Client: The target is an S-adenosyl-L-homocysteine hydrolase NAD binding domain-containing protein from Opisthokonta.

Target sequence, possibly a single domain: MAASKPAFKVADIGLAEFGRKEIIIAENEMPGLMAMREKYGPSKPLKGARIAGCLHMTIQTAVLIETLVELGAEVQWSSCNIFSTQDHAAAAIAAAGVPVYAWKGETDEEYEWCIEQVS

Starting minibinder: PQFHFFYIRFKSEDAFDVLFEAARRFVSPRTPVAMLHEGGRAVIAFADTDDEDFEDELRRAFRRKARRFFRRR

In silico complex, binder last:
Amino acid sequence: MAASKPAFKVADIGLAEFGRKEIIIAENEMPGLMAMREKYGPSKPLKGARIAGCLHMTIQTAVLIETLVELGAEVQWSSCNIFSTQDHAAAAIAAAGVPVYAWKGETDEEYEWCIEQVS
Amino acid sequence: PQFHFFYIRFKSEDAFDVLFEAARRFVSPRTPVAMLHEGGRAVIAFADTDDEDFEDELRRAFRRKARRFFRRR
Repeated sequence: MAASKPAFKVADIGLAEFGRKEIIIAENEMPGLMAMREKYGPSKPLKGARIAGCLHMTIQTAVLIETLVELGAEVQWSSCNIFSTQDHAAAAIAAAGVPVYAWKGETDEEYEWCIEQVS
Repeated sequence: PQFHFFYIRFKSEDAFDVLFEAARRFVSPRTPVAMLHEGGRAVIAFADTDDEDFEDELRRAFRRKARRFFRRR
């Protein structure tokens, strides 16, 4: 019997390597968040925080998520609507070990299911 | 405009300030950001616009969402 919720659910985990390359490019375009990793990374000020995010699962959001993880947080994520997810971003974050429940083209029922997984 | 919400459970006040700093750096300087915390939980919200005229609308939507989160168990 499967667990009460899966570790993640994305459209195609095989997109993770493509998503990773896009995330690396986006990191160069988001120096404010990258500076936080340098400033706070050693001290892990978010250790013990559990964050459930509900925001477009895009490459830019992936940089935010990985910044929060670098600062010590436990993060879970769902998309905030049925159209906005970039599936390669979701795949890369799931492959990195973050519970992500998001894919482009969710039905309304699937969208509600995803939100329930991170609440 | 769309409003985006982070739902946080945390154990220390230092996490609160750091999370707000991350949200601030993620969005443009003019983007409205609101945060409320209570009892080891926090909600951060921001609009997907940098138009400050939506701050009151953001705060109204935010209070409704935050109350639901603070009452969930």

Consultant: The structures and binding effects we discuss all come from computation, not measurement.

Client: The first mutant changes the binder by I8→Q and S12→M. What happens?

Consultant: The predicted effect is negative, so the starting design remains our reference, the best so far. I8, on the binder's first strand, rests against target I51. Glutamine loses that contact and only grazes target G48 and R50, and the pose shifts. Loop position 12 has no steady contact either way, so the likelier cause is a polar group replacing a hydrophobic one at 8.

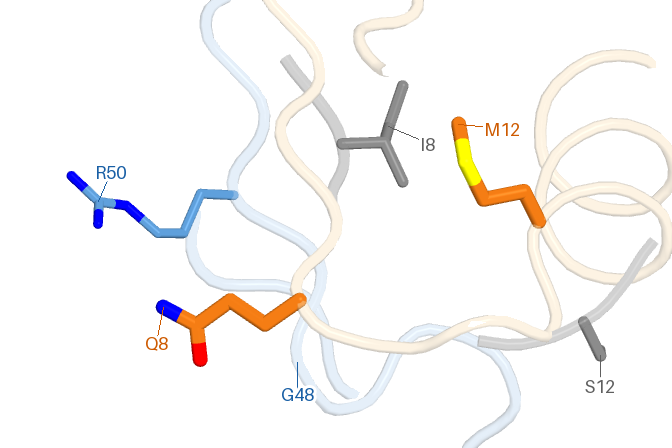
I8→Q and S12→M with target G48 and R50, the old binder overlaid on the new pose; old side chains are gray, new ones orange and target residues blue. The close-ups each come from a single predicted structure, whose polar contacts are dashed; the description keeps to bonds found in a majority of the models.

Client: What about E21→M with F26→T?

Consultant: This pair has a negative predicted effect. Both sit on the binder's first helix. Methionine still touches target M36 and Y40, but cannot make glutamate's salt bridge to K39 or hydrogen bond to Y40. Binder F26 spans target M30, L55, Q60, T61 and L64, whereas threonine reaches only L64. Either loss could be responsible.

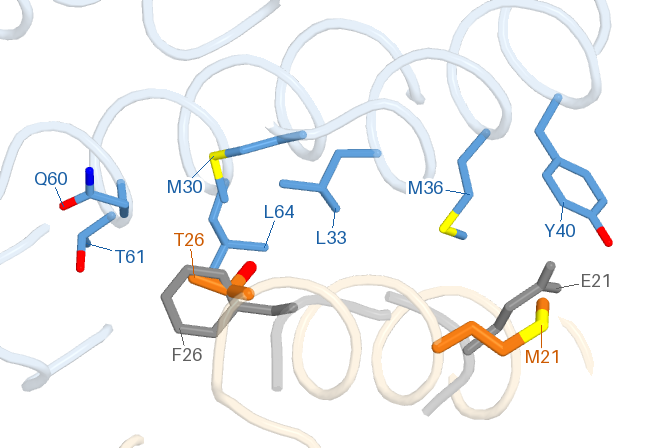
F26→T and E21→M with target M30, L33, M36, Y40, Q60, T61 and L64.

Client: And I8→L together with R25→K?

Consultant: The predicted effect is neutral, and the reference stays. Leucine keeps the contact with target I51, which fits a need for hydrophobicity at 8. On the first helix, lysine gives up arginine's hydrogen bond to the backbone of target G32, but still lies against G32 and M36 and adds L33.

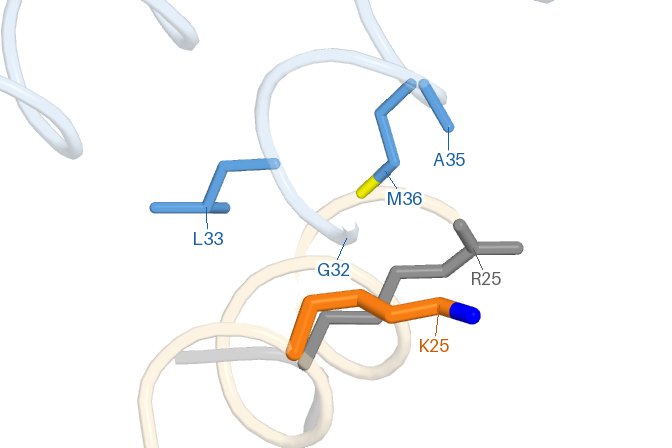
R25→K with target G32, L33, A35 and M36.

Client: How do V33→A and A34→L fare?

Consultant: They leave predicted binding about unchanged and are not kept. These second-strand positions have no steady contact with the target before or after. Binder Q2 gains packing against target H56 and N81, with no evident benefit.

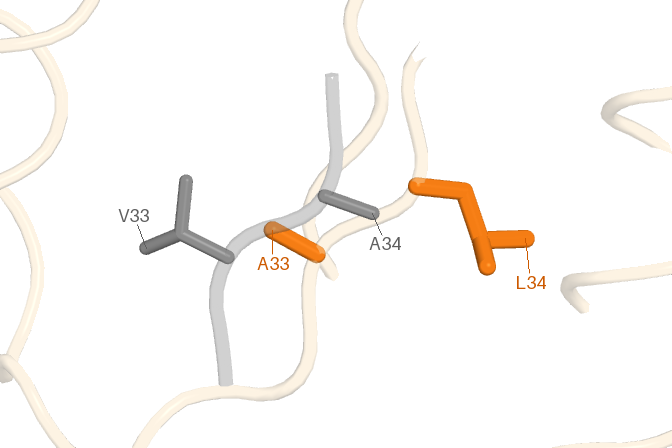
V33→A and A34→L, with no target residue near enough to draw.

Client: Suppose we take F6→I and F26→Y.

Consultant: The prediction is neutral again, so neither is adopted. On the first strand, F6 touches target L55, L64 and W77, while isoleucine retains only W77. Tyrosine at 26 preserves the ring's contacts and adds a hydrogen bond to target T61. A loss and a gain may cancel, or both may matter little.

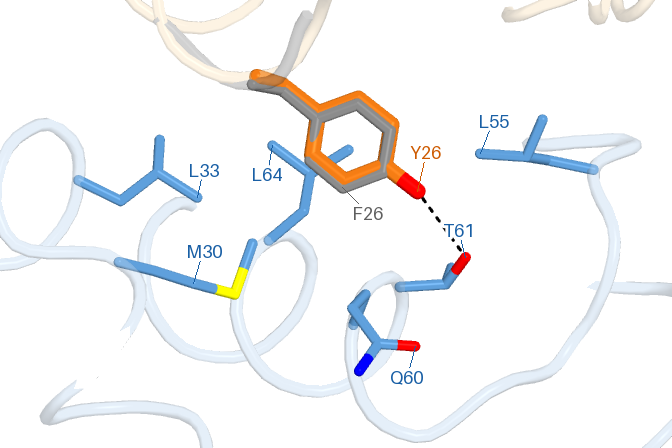
F26→Y with target M30, L33, L55, Q60, T61 and L64.

Client: What comes of S12→Y and V18→W?

Consultant: A negative predicted effect. Position 12 still makes no steady contact. V18, on the first helix, nestles against target Y40, P45 and L46. Tryptophan trades P45 for M36, and binder E21 loses its packing and hydrogen bond with target Y40. I infer that the bulky ring crowds its helical neighbor.

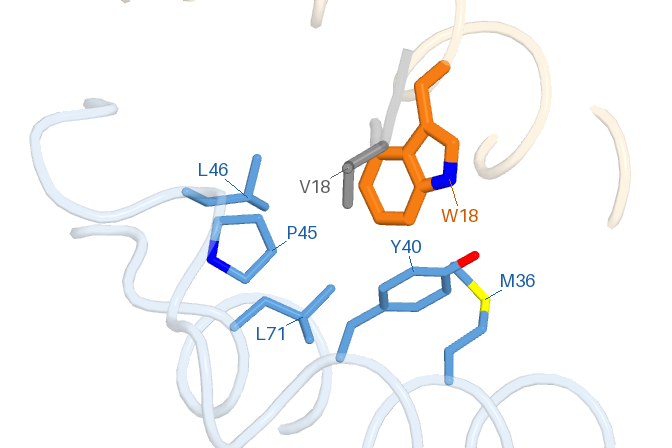
V18→W with target M36, Y40, P45, L46 and L71.

Client: How does F10→Y with D14→E compare?

Consultant: The predicted effect is positive, and this mutant becomes the reference. On the first helix, the longer glutamate reaches target P45, where aspartate has no steady contact. In the preceding loop, tyrosine only brushes target A49, against which phenylalanine packs. Binder K11 also gains target G48, and binder L19 shifts from target L46 to L68. Neither mutation can be credited alone.

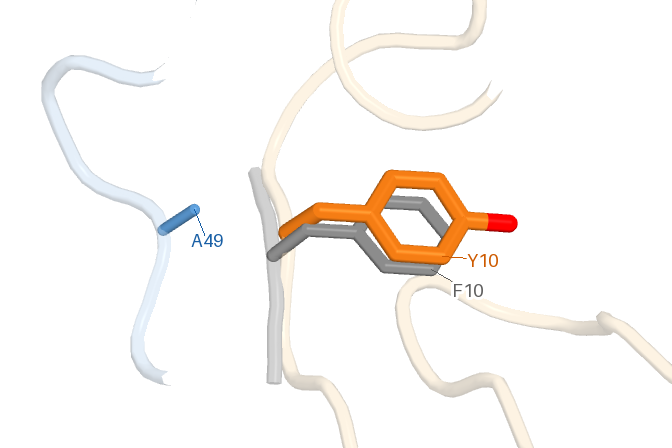
F10→Y with target A49.

Client: From there, what do F46→I and F62→L do?

Consultant: Their predicted effect is positive, so both join the reference. Position 46, on the third strand, touches target L55 with either side chain, and 62, on the second helix, has no steady target contact. Those contacts don't explain the gain. It may be indirect, since binder Y10 now meets target L46 and hydrogen-bonds to the backbone of P45.

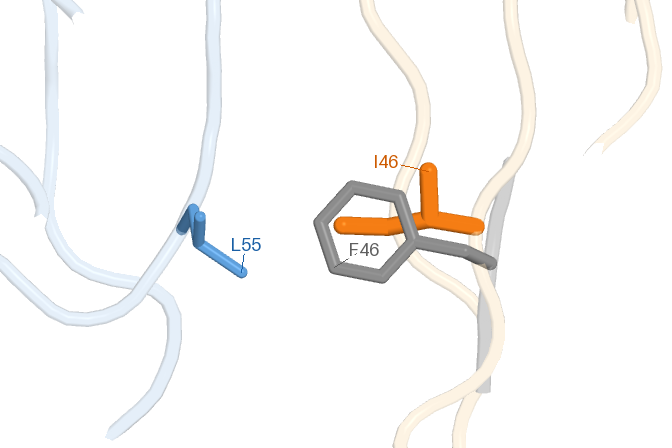
F46→I with target L55.

Client: And the mutant with F6→D and R25→Y?

Consultant: Here the predicted effect is negative. Aspartate touches target I51 but abandons L55, L64 and W77, and a charge in such hydrophobic surroundings is probably costly. Along the same strand, binder R9 loses its backbone hydrogen bond to target R50. Tyrosine at 25 makes the same contacts as the tolerated lysine, which points suspicion toward position 6.

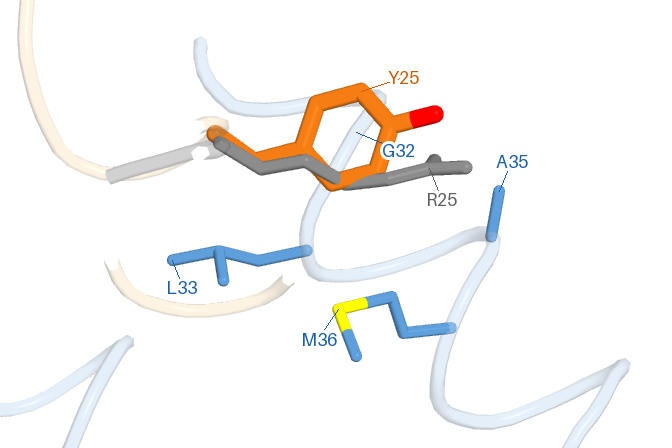
R25→Y with target G32, L33, A35 and M36.

Client: What does F6→M do by itself?

Consultant: It has a positive predicted effect and is carried forward. Methionine keeps target W77 and exchanges L55 and L64 for I51. Elsewhere, binder F26 gains target L33, though binder Y10 loses contacts around target P45. This time the credit belongs to one mutation. A flexible, unbranched hydrophobic chain may fit against the target's strands better than a ring, branched isoleucine or charged aspartate.

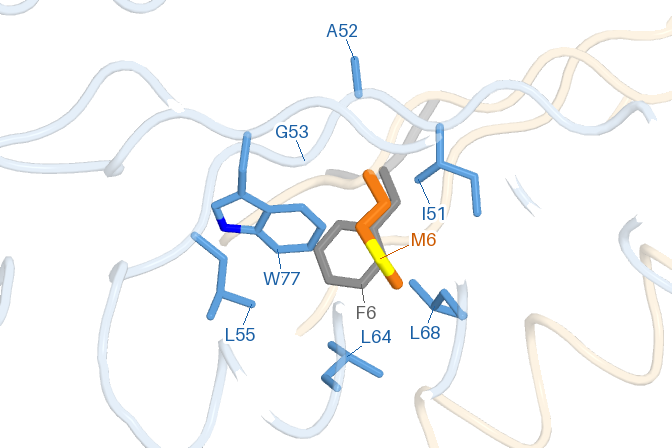
F6→M with target I51, A52, G53, L55, L64, L68 and W77.

Client: How about Y7→I plus A22→V?

Consultant: The effect on predicted binding is negative. Position 7 keeps its backbone hydrogen bond to target A52. On the first helix, valine adds target L68 to alanine's contact with M36, but binder E21 loses its hold on target Y40, and binder E14 leaves target P45. The branched side chain may nudge the helix, although losing the tyrosine could also matter.

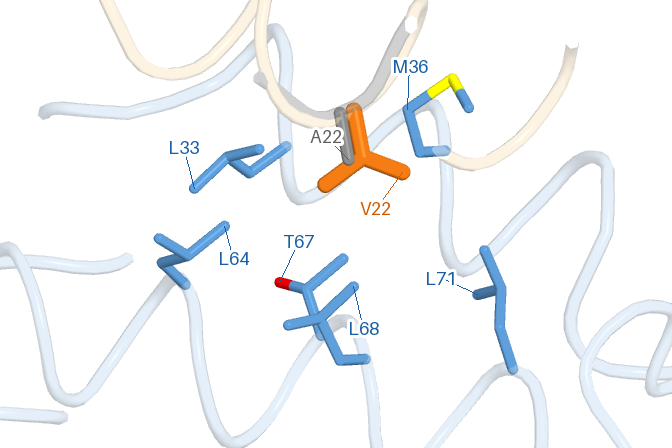
A22→V with target L33, M36, L64, T67, L68 and L71.

Client: What if the mutations are R9→V and Y10→M?

Consultant: The predicted effect is neutral, leaving the reference as it is. Valine keeps the first strand's backbone bond to target R50, packs against that residue and removes a nearby like charge. Methionine touches target L46 as well as A49. These look favorable, but binder E14 loses target P45, which may offset them.

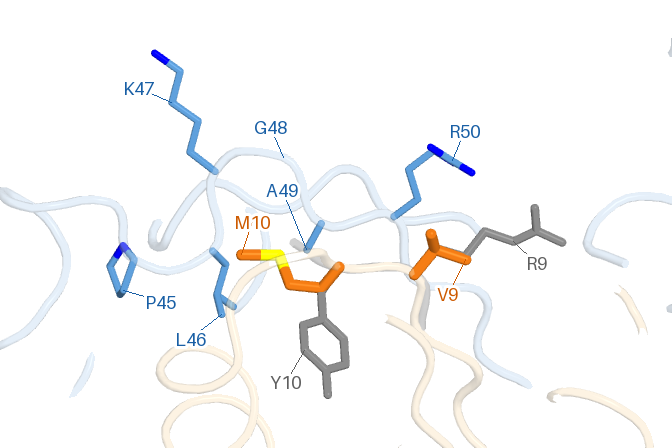
Y10→M and R9→V with target P45, L46, K47, G48, A49 and R50.

Client: And F26→V alone?

Consultant: Its predicted effect is negative. Valine holds on to target L33 and L64 but falls short of M30, L55, Q60 and T61. Taken with the threonine and tyrosine mutants, this suggests that the broad patch needs the reach of an aromatic ring.

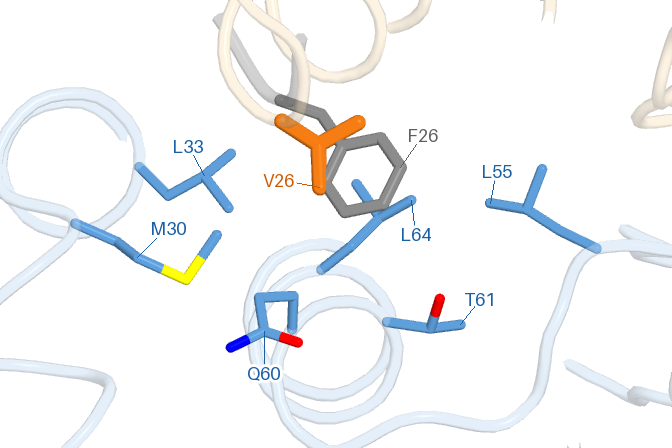
F26→V with target M30, L33, L55, Q60, T61 and L64.

Client: Where does H4→F with A22→L land?

Consultant: About level with the reference in predicted binding, so it is set aside. On the first strand, phenylalanine touches target L55, H56 and C80, just as histidine does. Leucine at 22 adds target T67, while binder V18 loses target P45 and L46. Extra bulk at 22 again seems to trade one helix contact for another.

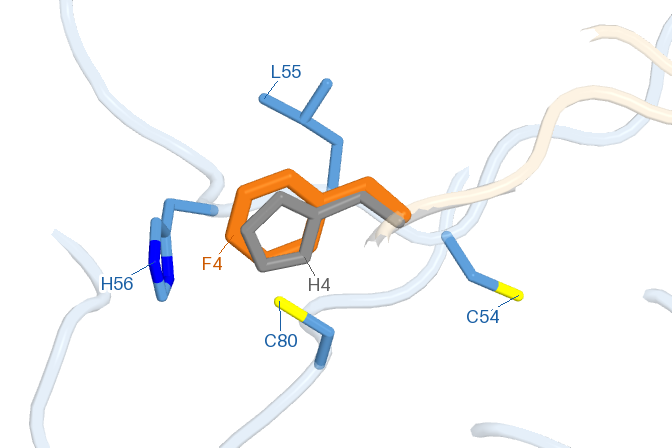
H4→F with target C54, L55, H56 and C80.

Client: What about H4→V and L19→V?

Consultant: The predicted effect is positive, making this the new reference. Valine at 4 keeps target L55 and C80 while releasing H56. On the first helix, valine at 19 touches target I51 and L68 as well as L46, despite being smaller. Binder Q2 also gains hydrogen bonds to target N81 and the backbone of C80. The smaller side chains may let the binder settle more snugly, but their contributions can't be separated.

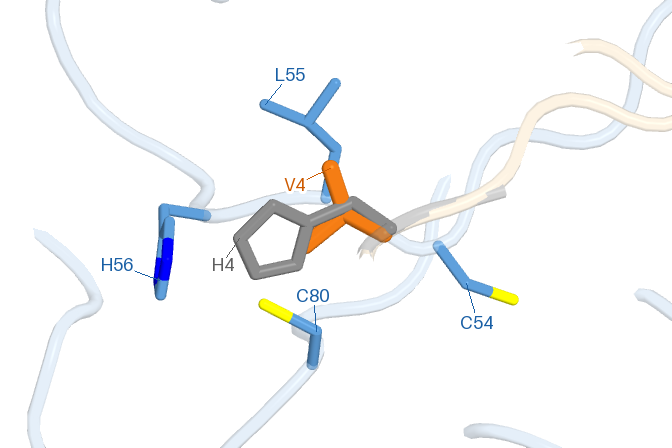
H4→V with target C54, L55, H56 and C80.

Client: How does the binder respond to Q2→A and F5→Q?

Consultant: With a strongly negative predicted effect. Alanine in the N-terminal loop loses all of glutamine's contacts with target C80 and N81. Position 5 keeps its backbone bond to target C54, though removing its ring might unsettle the binder itself. Farther off, binder V19 loses target L68, and binder R72 its hydrogen bond to target S119. The loss at 2 is a plausible cause, but is not isolated.

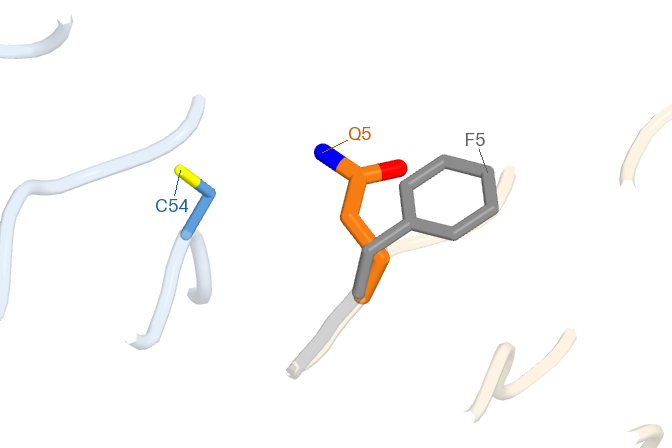
F5→Q with target C54.

Client: And V4→L combined with V18→W?

Consultant: The predicted effect is negative, and by a wide margin. Leucine keeps target L55 but swaps C80 for W77. Tryptophan retains valine's contacts and adds target M36, yet binder E21 again parts from target Y40, and binder E14 from target P45. That repetition supports crowding by tryptophan, and leucine may add to the cost.

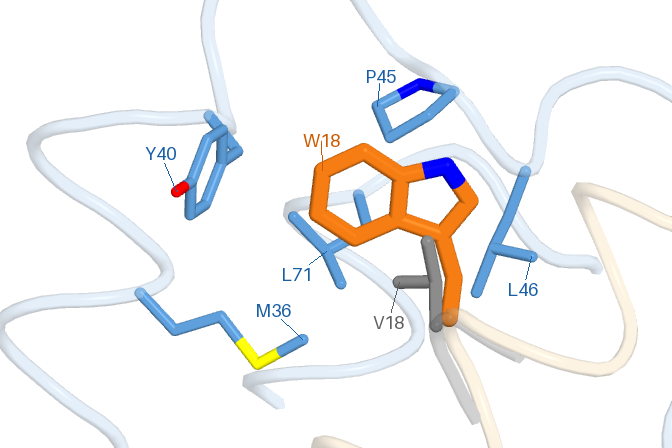
V18→W with target M36, Y40, P45, L46 and L71.

Client: What does Y7→Q do?

Consultant: It comes out negative in the prediction. The backbone hydrogen bond from position 7 moves from target A52 to R50, and binder F3 now pairs with target C54, suggesting that the strand slips out of register. Binder Q2 loses its bonds to target C80 and N81, and binder V4 loses target L55. A side chain can evidently matter even where the contact is through the backbone.

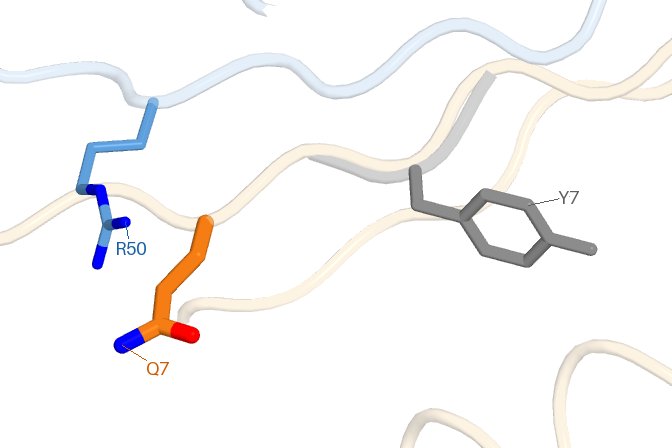
Y7→Q with target R50, the old binder overlaid on the new pose.

Client: Which design is best overall?

Consultant: The one carrying H4→V, F6→M, F10→Y, D14→E, L19→V, F46→I and F62→L. Its predicted binding is far better than the starting design's, and its interface is modelled with confidence.

Its sequence: PQFVFMYIRYKSEEAFDVVFEAARRFVSPRTPVAMLHEGGRAVIAIADTDDEDFEDELRRALRRKARRFFRRR

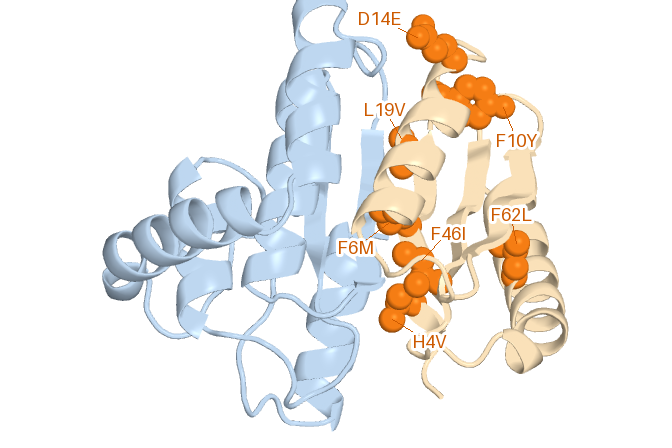
The final complex, with the target pale blue, the binder pale orange and side chains that differ from the start as orange spheres.

Client: So what does this target want from a binder?

Consultant: The predictions favor a strand and a helix working together. The strand pairs through the backbones of binder F5, Y7 and R9 with target C54, A52 and R50. It does best with hydrophobic side chains facing target I51, L55 and W77: valine at 4, methionine at 6, and isoleucine or leucine at 8. Just before it, glutamine at 2 hydrogen-bonds to target C80 and N81.

On the helix, they favor compact residues at 18, 19 and 22, glutamate at 21 for target K39 and Y40, and an aromatic ring at 26 for the patch around target L55, T61 and L64. Glutamate at 14, reaching target P45, may help too.

They disfavor a small side chain at 26 and glutamine at 7. Judging from paired mutations, it is also best to avoid a charge at 6, a polar residue at 8, tryptophan at 18, replacing Q2 and F5 together, and changes that pull binder E21 away from target Y40.